# Reshaping a minibinder for the CHD1 chromo domain

The target is the chromo domain of human chromodomain-helicase-DNA-binding protein 1 (CHD1).

Target sequence: ETIERFMDCRIGRKGATGATTTIYAVEADGDPNAGFEKNKEPGEIQYLIKWKGWSHIHNTWETEETLKQQNVRGMKKLDNYKKKDQETKRWLK

Starting minibinder sequence: GPSLYELAASIEDRQFRIAALARIDYIEKMRERGSPLADRFERELKPAVERFVEARAAGDKASLLSAVFEIDAVYERFKALDENQ

Predicted complex (target, then binder):
């Protein structure tokens, strides 16, 4: 699989990633991140991925670790996304 | 009534909102390039987003899922047309 774009970043419930996090899966089966409060349980950094060749209905939340373990293509875009995201958050503080 | 942008921006679910806004951004880039498809794409996408917003407000899950698939189908059809020009 190839990453087209990093769409968003969140602190989410550990394991609330992958195929259960598509728009369809969430509406059909419930959001695995529902009710997550990072002050009540440990979370993890998750990225919303637009996949090359797959429409937005197939976007998934993924961790950097999982993306690396699965050898997805397009990981260089993550470095750019992190830099842009850190600059935005630091500026808006 | 509200514009397509206003409808999309009103979506409370962040994942749905981000995807809707990304789709609108694609239309705007088509318009900036002078694509003759941009206006038609917007006209066809807007009713699908309206149905999504209405279904969410009504708590009508079946209509919501139908709107999700319709938004996807319209977007992918016009994206394919644009890519083949």
């Amino acid at each position: 699989e190839t990453i087209e774009r990093f769409m968003d970043c969140r602190i989410g419930r550990k394991g609330a990633t992958g195929a259960t996090t598509t728009i369809y899966a969430v509406e059909a089966d419930g959001d695995p991140n529902a009710g997550f409060e990072k002050n009540k349980e440990p979370g993890e950094i998750q990225y919303l991925i637009k996949w090359k060749g797959w429409s937005h209905i197939h976007n998934t939340w993924e961790t950097e670790e999982t993306l690396k373990q699965q050898n997805v293509r397009g990981m260089k875009k993550l470095d750019n996304y992190k830099k842009k995201d850190q600059e935005t958050k630091r500026w808006l503080k | 009534g509200p514009s397509l942008y206003e409808l999309a921006a009103s979506i409370e679910d962040r994942q749905f909102r981000i995807a809707a806004l990304a789709r609108i951004d694609y239309i705007e880039k088509m318009r900036e390039r002078g694509s003759p498809l941009a206006d038609r794409f917007e006209r066809e996408l807007k009713p699908a987003v309206e149905r999504f917003v209405e279904a969410r407000a009504a708590g009508d899950k079946a209509s919501l899922l139908s709107a999700v698939f319709e938004i996807d189908a319209v977007y992918e059809r016009f994206k394919a047309l644009d890519e083949n020009q």

Every structure and outcome here is a computed prediction, plausible but unverified by measurement.

## Around the target's E27 and H56

Step 1. Does the binder mutation L64A help or harm binding?

Result: It is predicted to help. L64, on the binder's fourth helix, rests against the target's E27, and alanine keeps that contact with less bulk. The binder's F16 also reaches the target's V26, while its K61 loses a hydrogen bond to the E27 backbone. A small side chain may simply fit better here. L64A is kept, making this design the baseline, the best so far, on which the next step builds.

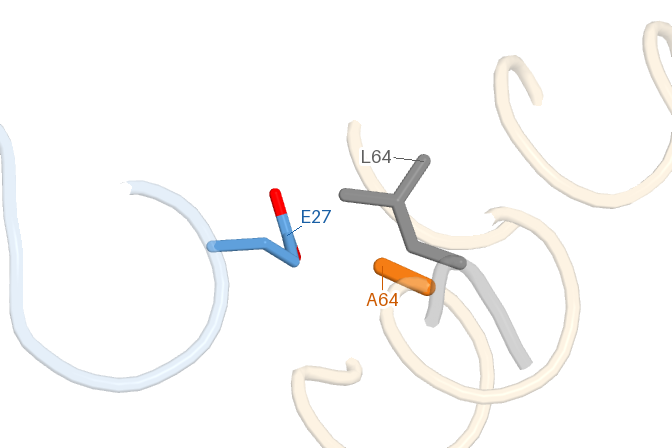
L64A beside the target's E27, with the old side chain in gray, the new one in orange and the target in blue. In every panel, a dashed line is a polar contact in that particular model; some don't hold up in repeat predictions, and the text doesn't count them.

Step 2. Is R23M + R43E + V53L affinity-enhancing, affinity-reducing or neutral?

Result: Affinity-enhancing, as modelled. On the binder's second helix, methionine takes over arginine's contact with the target's H56, and a flexible, uncharged chain may suit that ring better. Binder positions 43 and 53 have no lasting contact with the target before or after, but could act through the fold, so no single mutation earns the credit. All three enter the baseline.

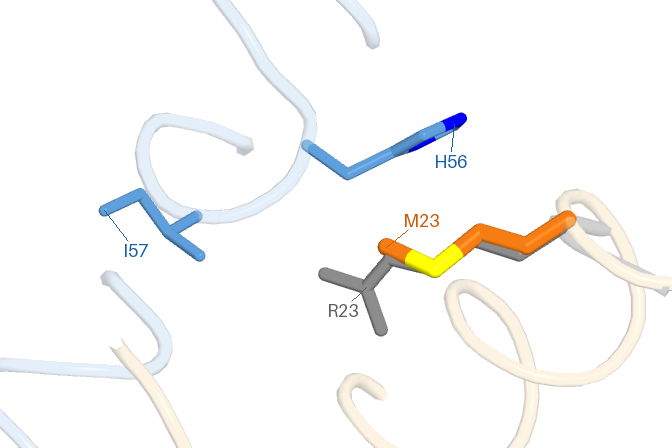
R23M with the target's H56 and I57.

## Polar contacts and their neighbours

Step 3. Does Q15E + K46L reduce affinity for the target?

Result: No, predicted affinity stays about where it is. The binder's Q15 hydrogen-bonds to the backbone of the target's T21 and lies against its I23 and L48. Glutamate keeps L48, forms a salt bridge with the target's R10 and hydrogen-bonds to its W61, but also approaches its negatively charged D31. These gains and costs may cancel. Binder position 46 stays out of steady contact, and neither mutation is kept.

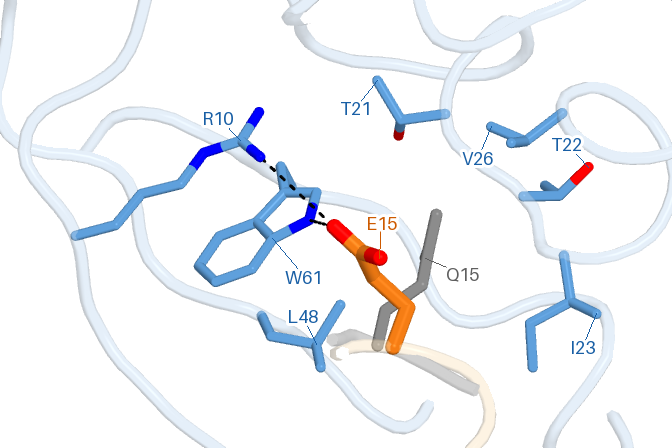
Q15E among the target's R10, T21, T22, I23, V26, L48 and W61.

Step 4. How does F52Y alter the interaction between binder and target?

Result: The computed interaction is essentially unaltered. F52, on the binder's third helix, touches the target's E27, and tyrosine's hydroxyl adds a hydrogen bond to it. Meanwhile, the binder's V68 and F69 lose contact with the target's I23, Y24 and I57, perhaps offsetting the new bond. The baseline stands.

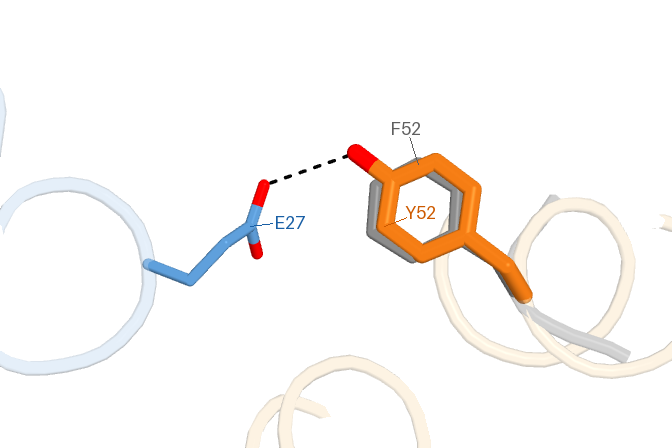
F52Y next to the target's E27.

Step 5. Is D72F a help or a harm to binding?

Result: A harm, by prediction. D72, on the binder's fourth helix, hydrogen-bonds to the target's S55 and touches its I57. Phenylalanine spreads across the target's I23, H56 and I57 but cannot make that bond. The binder's R14 also loses its links to the target's D8 and C9, suggesting that the ring shifts the binder as a whole. D72 stays.

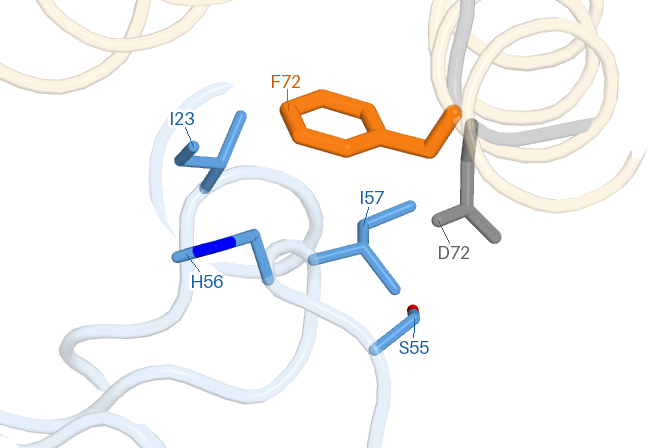
D72F with the target's I23, S55, H56 and I57.

Step 6. Would you class F16L + F52Y + L53I as enhancing, reducing or neutral for affinity?

Result: Neutral, in the prediction. The binder's F16 sits against the target's I23, which leucine only grazes. The binder's Y52 scarcely reaches the target's E27 this time, and position 53 still has no steady partner. The design seems to tolerate these lighter contacts, but none of the mutations is adopted.

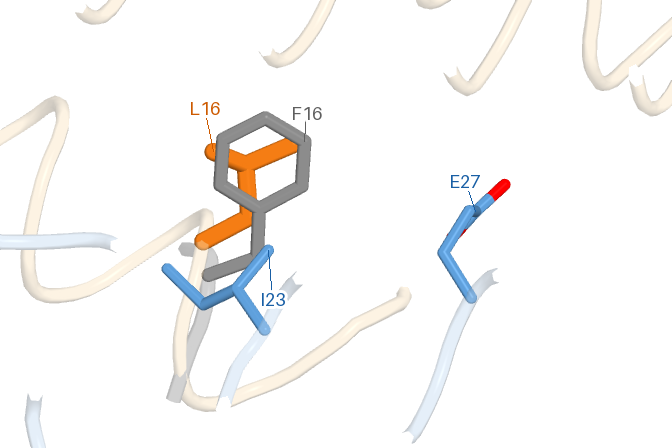
F16L near the target's I23 and E27.

Step 7. Does R14K + R56L lower the binder's affinity?

Result: Yes, it lowers the predicted affinity. At binder position 14, lysine preserves the salt bridge to the target's D8 but drops arginine's hydrogen bond to the backbone of its C9. At position 56, leucine gives up the salt bridge to the target's E27 and hardly touches it. Either loss could matter, and this step cannot separate them. Both arginines remain.

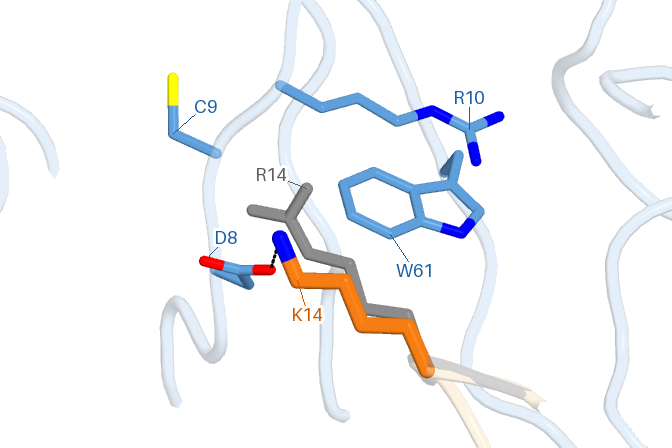
R14K with the target's D8, C9, R10 and W61.

## Along the binder's fourth helix

Step 8. What does A64D do to the interaction?

Result: The modelled interaction is diminished. In the baseline, the binder's A64 just brushes the target's E27. Aspartate puts a negative charge beside that glutamate, so repulsion is a likely cause. Together with step 1, this suggests that the position suits something small and uncharged. Alanine stays.

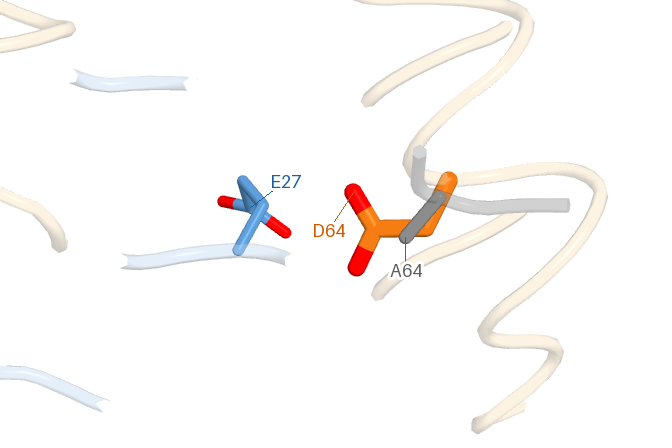
A64D beside the target's E27.

Step 9. Does L65F help binding or harm it?

Result: It harms predicted binding, and by a lot. The binder's L65 leans on the target's Y24, and phenylalanine reaches its I23 and E27 as well. Yet the binder's F16 comes off I23, and its Q15 loses the bond to the target's T21. The larger ring may make its own contacts at the expense of the second helix. Leucine is retained.

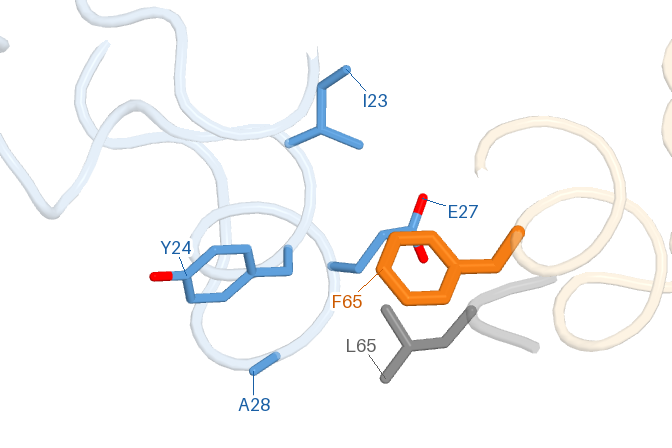
L65F among the target's I23, Y24, E27 and A28.

Step 10. Where does Y75Q belong: affinity-enhancing, affinity-reducing or neutral?

Result: It is computed to be neutral. The binder's Y75 lies against the target's H56, whereas glutamine only skims that residue and the neighbouring S55. The aromatic contact apparently contributes little. The baseline is unchanged.

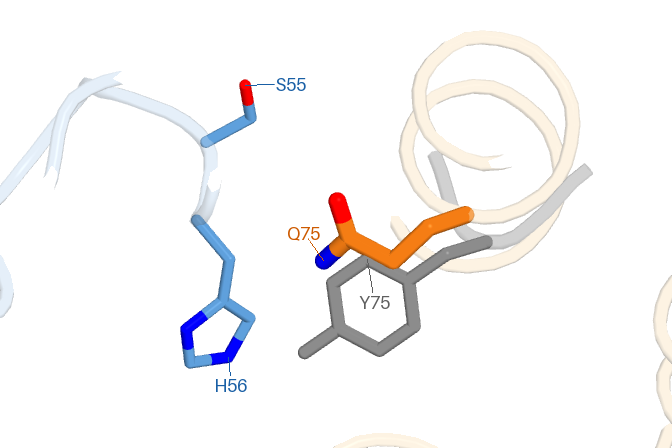
Y75Q with the target's S55 and H56.

## Along the binder's second helix

Step 11. Does Q15E on its own reduce affinity?

Result: No, it leaves predicted affinity much as it is. As in step 3, glutamate exchanges contacts with the target's T21 and I23 for bonds to its R10 and W61, while coming close to its like-charged D31. The trade looks even without K46L too, so that mutation was probably masking nothing. Glutamine remains.

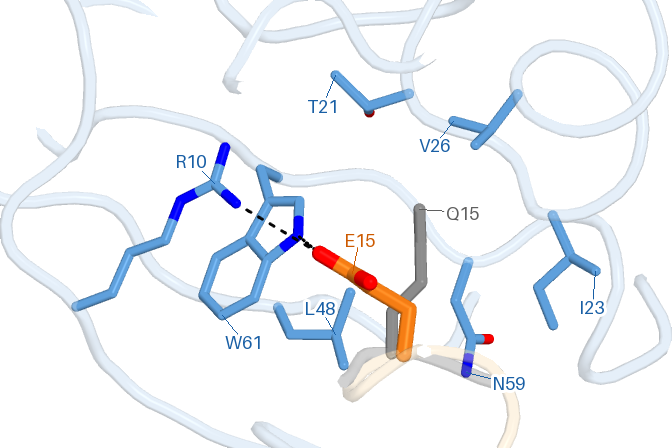
Q15E among the target's R10, T21, I23, V26, L48, N59 and W61.

Step 12. How does M23F change the interaction?

Result: It weakens the predicted interaction. Both side chains rest on the target's H56, but with phenylalanine the binder's F69, Y75 and E76 lose their contacts along the target's S55 to I57. This ring may nudge the fourth helix away from that stretch. Methionine is kept.

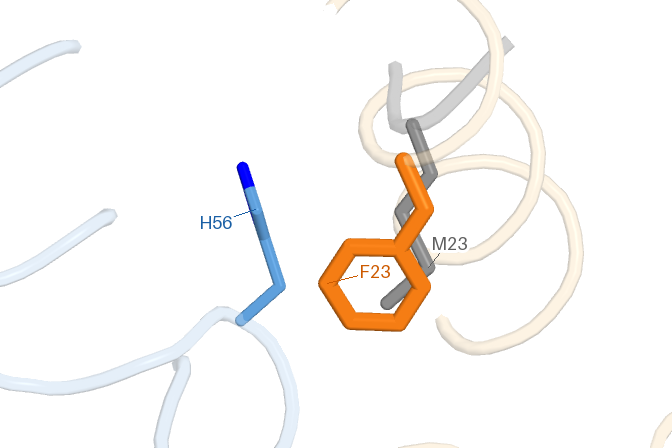
M23F beside the target's H56.

Step 13. Does F16I + L21F + M23Y help or harm?

Result: Neither, really, as far as predicted binding goes. The binder's I16 still meets the target's I23, its Y23 still meets the target's H56, and position 21 has no steady contact either way. So a ring at binder position 23 is not always costly. The contacts do not reveal whether the hydroxyl or the accompanying mutations explain the difference from step 12. None is carried forward.

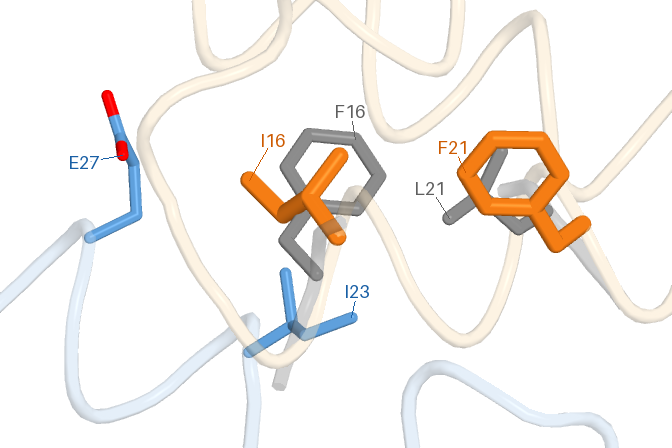
F16I + L21F with the target's I23 and E27.

Step 14. Is F16K enhancing, reducing or neutral for affinity?

Result: Affinity-reducing, in the model. Lysine keeps the contact with the target's I23 and even adds a salt bridge to its E27. However, the binder's F52 loses E27 and its I18 loses the target's L48. Stripping water from a charge beside nonpolar I23 may cost more than the bridge repays, which would fit the tolerance of leucine and isoleucine in steps 6 and 13. F16 stays.

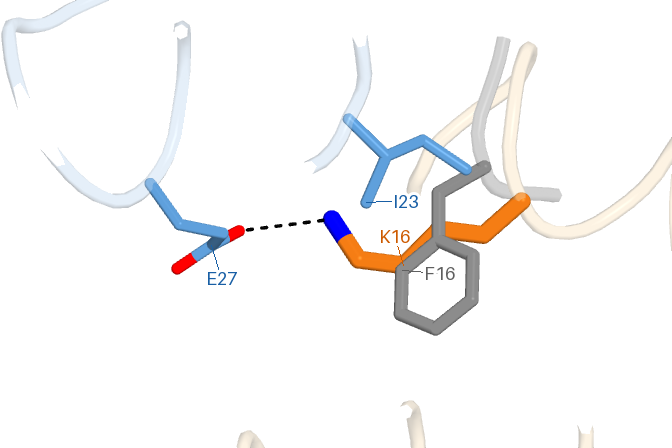
F16K near the target's I23 and E27.

## Facing the target's I23 to E27

Step 15. Does R56K reduce the binder's affinity?

Result: No, it raises predicted affinity slightly. On the binder's third helix, lysine keeps arginine's salt bridge to the target's E27 and also settles against that residue, with no contacts changing elsewhere. The closer fit may explain the small gain. R56K joins the baseline.

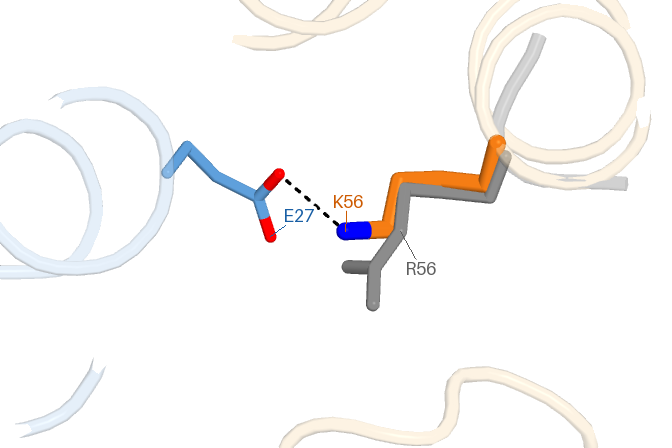
R56K next to the target's E27.

Step 16. What happens to the interaction with F16I + F69Y?

Result: It is predicted to diminish. Isoleucine preserves the contact with the target's I23. At binder position 69, tyrosine holds on to the target's Y24 but loses its I57, where phenylalanine touches both. Since F16I is tolerated in step 13, suspicion falls on F69Y, though neither mutation is tested alone. Both are dropped.

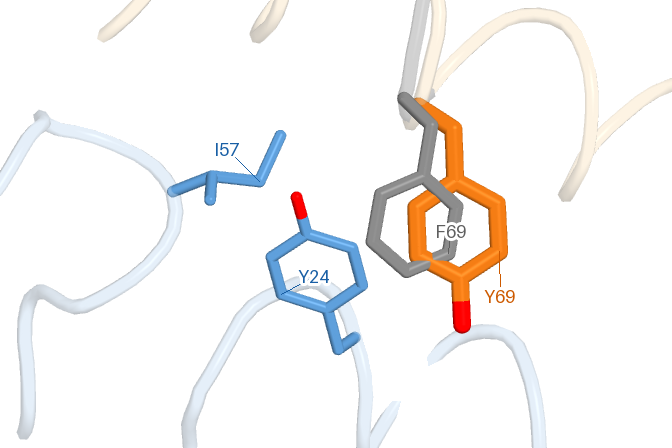
F69Y with the target's Y24 and I57.

Step 17. Does D13M + F52Y help or harm binding?

Result: It helps predicted binding greatly. D13, in a binder loop, sits near the target's D31, acid against acid. Methionine removes that pairing and lies across the target's I23, V26 and E27, while the binder's Y52 adds a hydrogen bond to E27. F52Y alone is neutral in step 4, which points to D13M, although the baseline has since changed and the two may cooperate. Both enter the baseline.

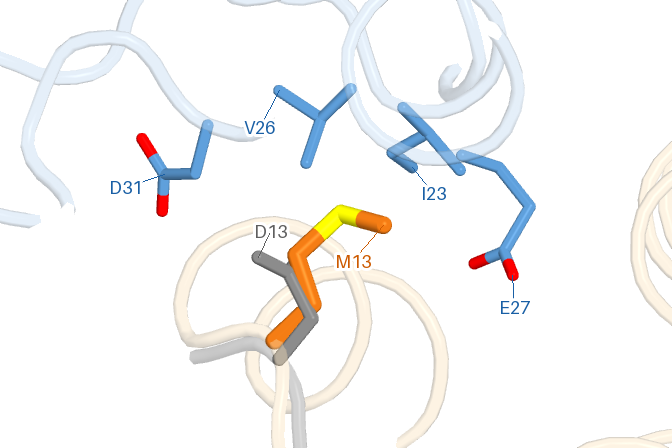
D13M among the target's I23, V26, E27 and D31.

## The target's strand from D8 to R10

Step 18. Is the charge reversal R14E affinity-enhancing, affinity-reducing or neutral?

Result: Neutral, as computed. The binder's R14 forms a salt bridge with the target's D8 and a hydrogen bond to the backbone of its C9. Glutamate loses both and faces the like charge of D8, but pairs with the target's R10 and still touches its W61. The strand offers a partner for either charge, which may explain the tolerance. R14 stays.

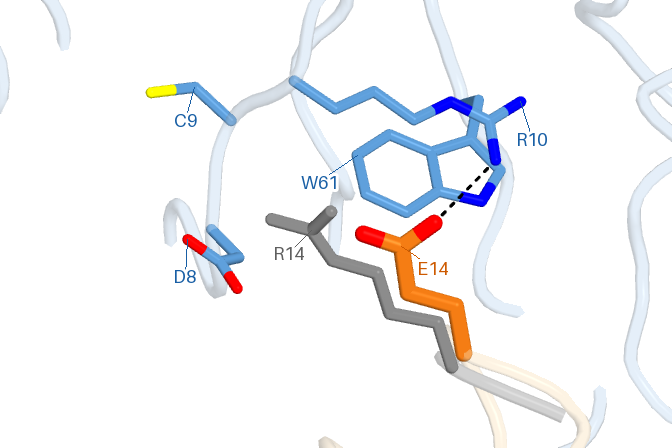
R14E with the target's D8, C9, R10 and W61.

## The interface as a whole

The best design is the baseline from step 17, carrying D13M + R23M + R43E + F52Y + V53L + R56K + L64A. It is predicted to bind far better than the start, and its interface is modelled with confidence.

Final sequence: GPSLYELAASIEMRQFRIAALAMIDYIEKMRERGSPLADRFEEELKPAVERYLEAKAAGDKASALSAVFEIDAVYERFKALDENQ

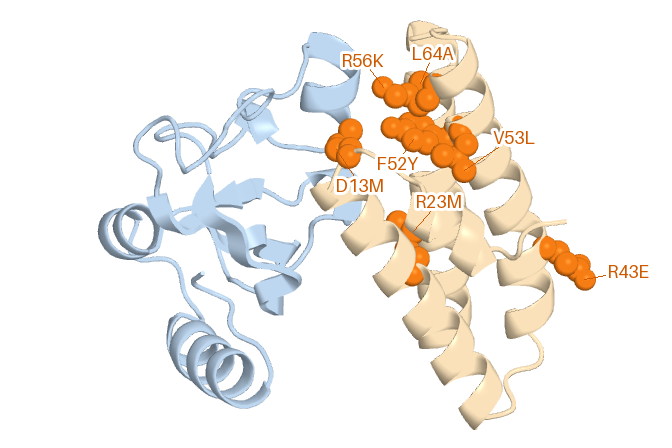
The final complex, with the target in pale blue, the binder in pale orange and side chains that differ from the start as orange spheres.

So what does this target want from a binder? The predictions favor nonpolar cover over the target's I23, Y24 and V26, supplied by the binder's M13, F16, L65, V68 and F69. Around the target's E27, they favor a small, uncharged residue at binder position 64 and a positive one at 56, with lysine slightly ahead of arginine. The binder's Y52 adds a hydrogen bond there, though it brings no gain alone.

Along the target's S55 to I57, the favored design has a flexible methionine at binder position 23, phenylalanine at 69 and a hydrogen-bonding aspartate at 72. Against the target's strands, the binder's I18 provides nonpolar contact but is never varied. Its neighbours are more evidently adaptable: position 14 accepts arginine or glutamate, and 15 glutamine or glutamate.

The predictions disfavor aspartate at binder position 64 and probably at 13, lysine at 16, and phenylalanine at 23, 72 and above all 65. An extra contact or salt bridge often comes with losses elsewhere, so they favor side chains that fit the available space and leave neighbouring contacts in place.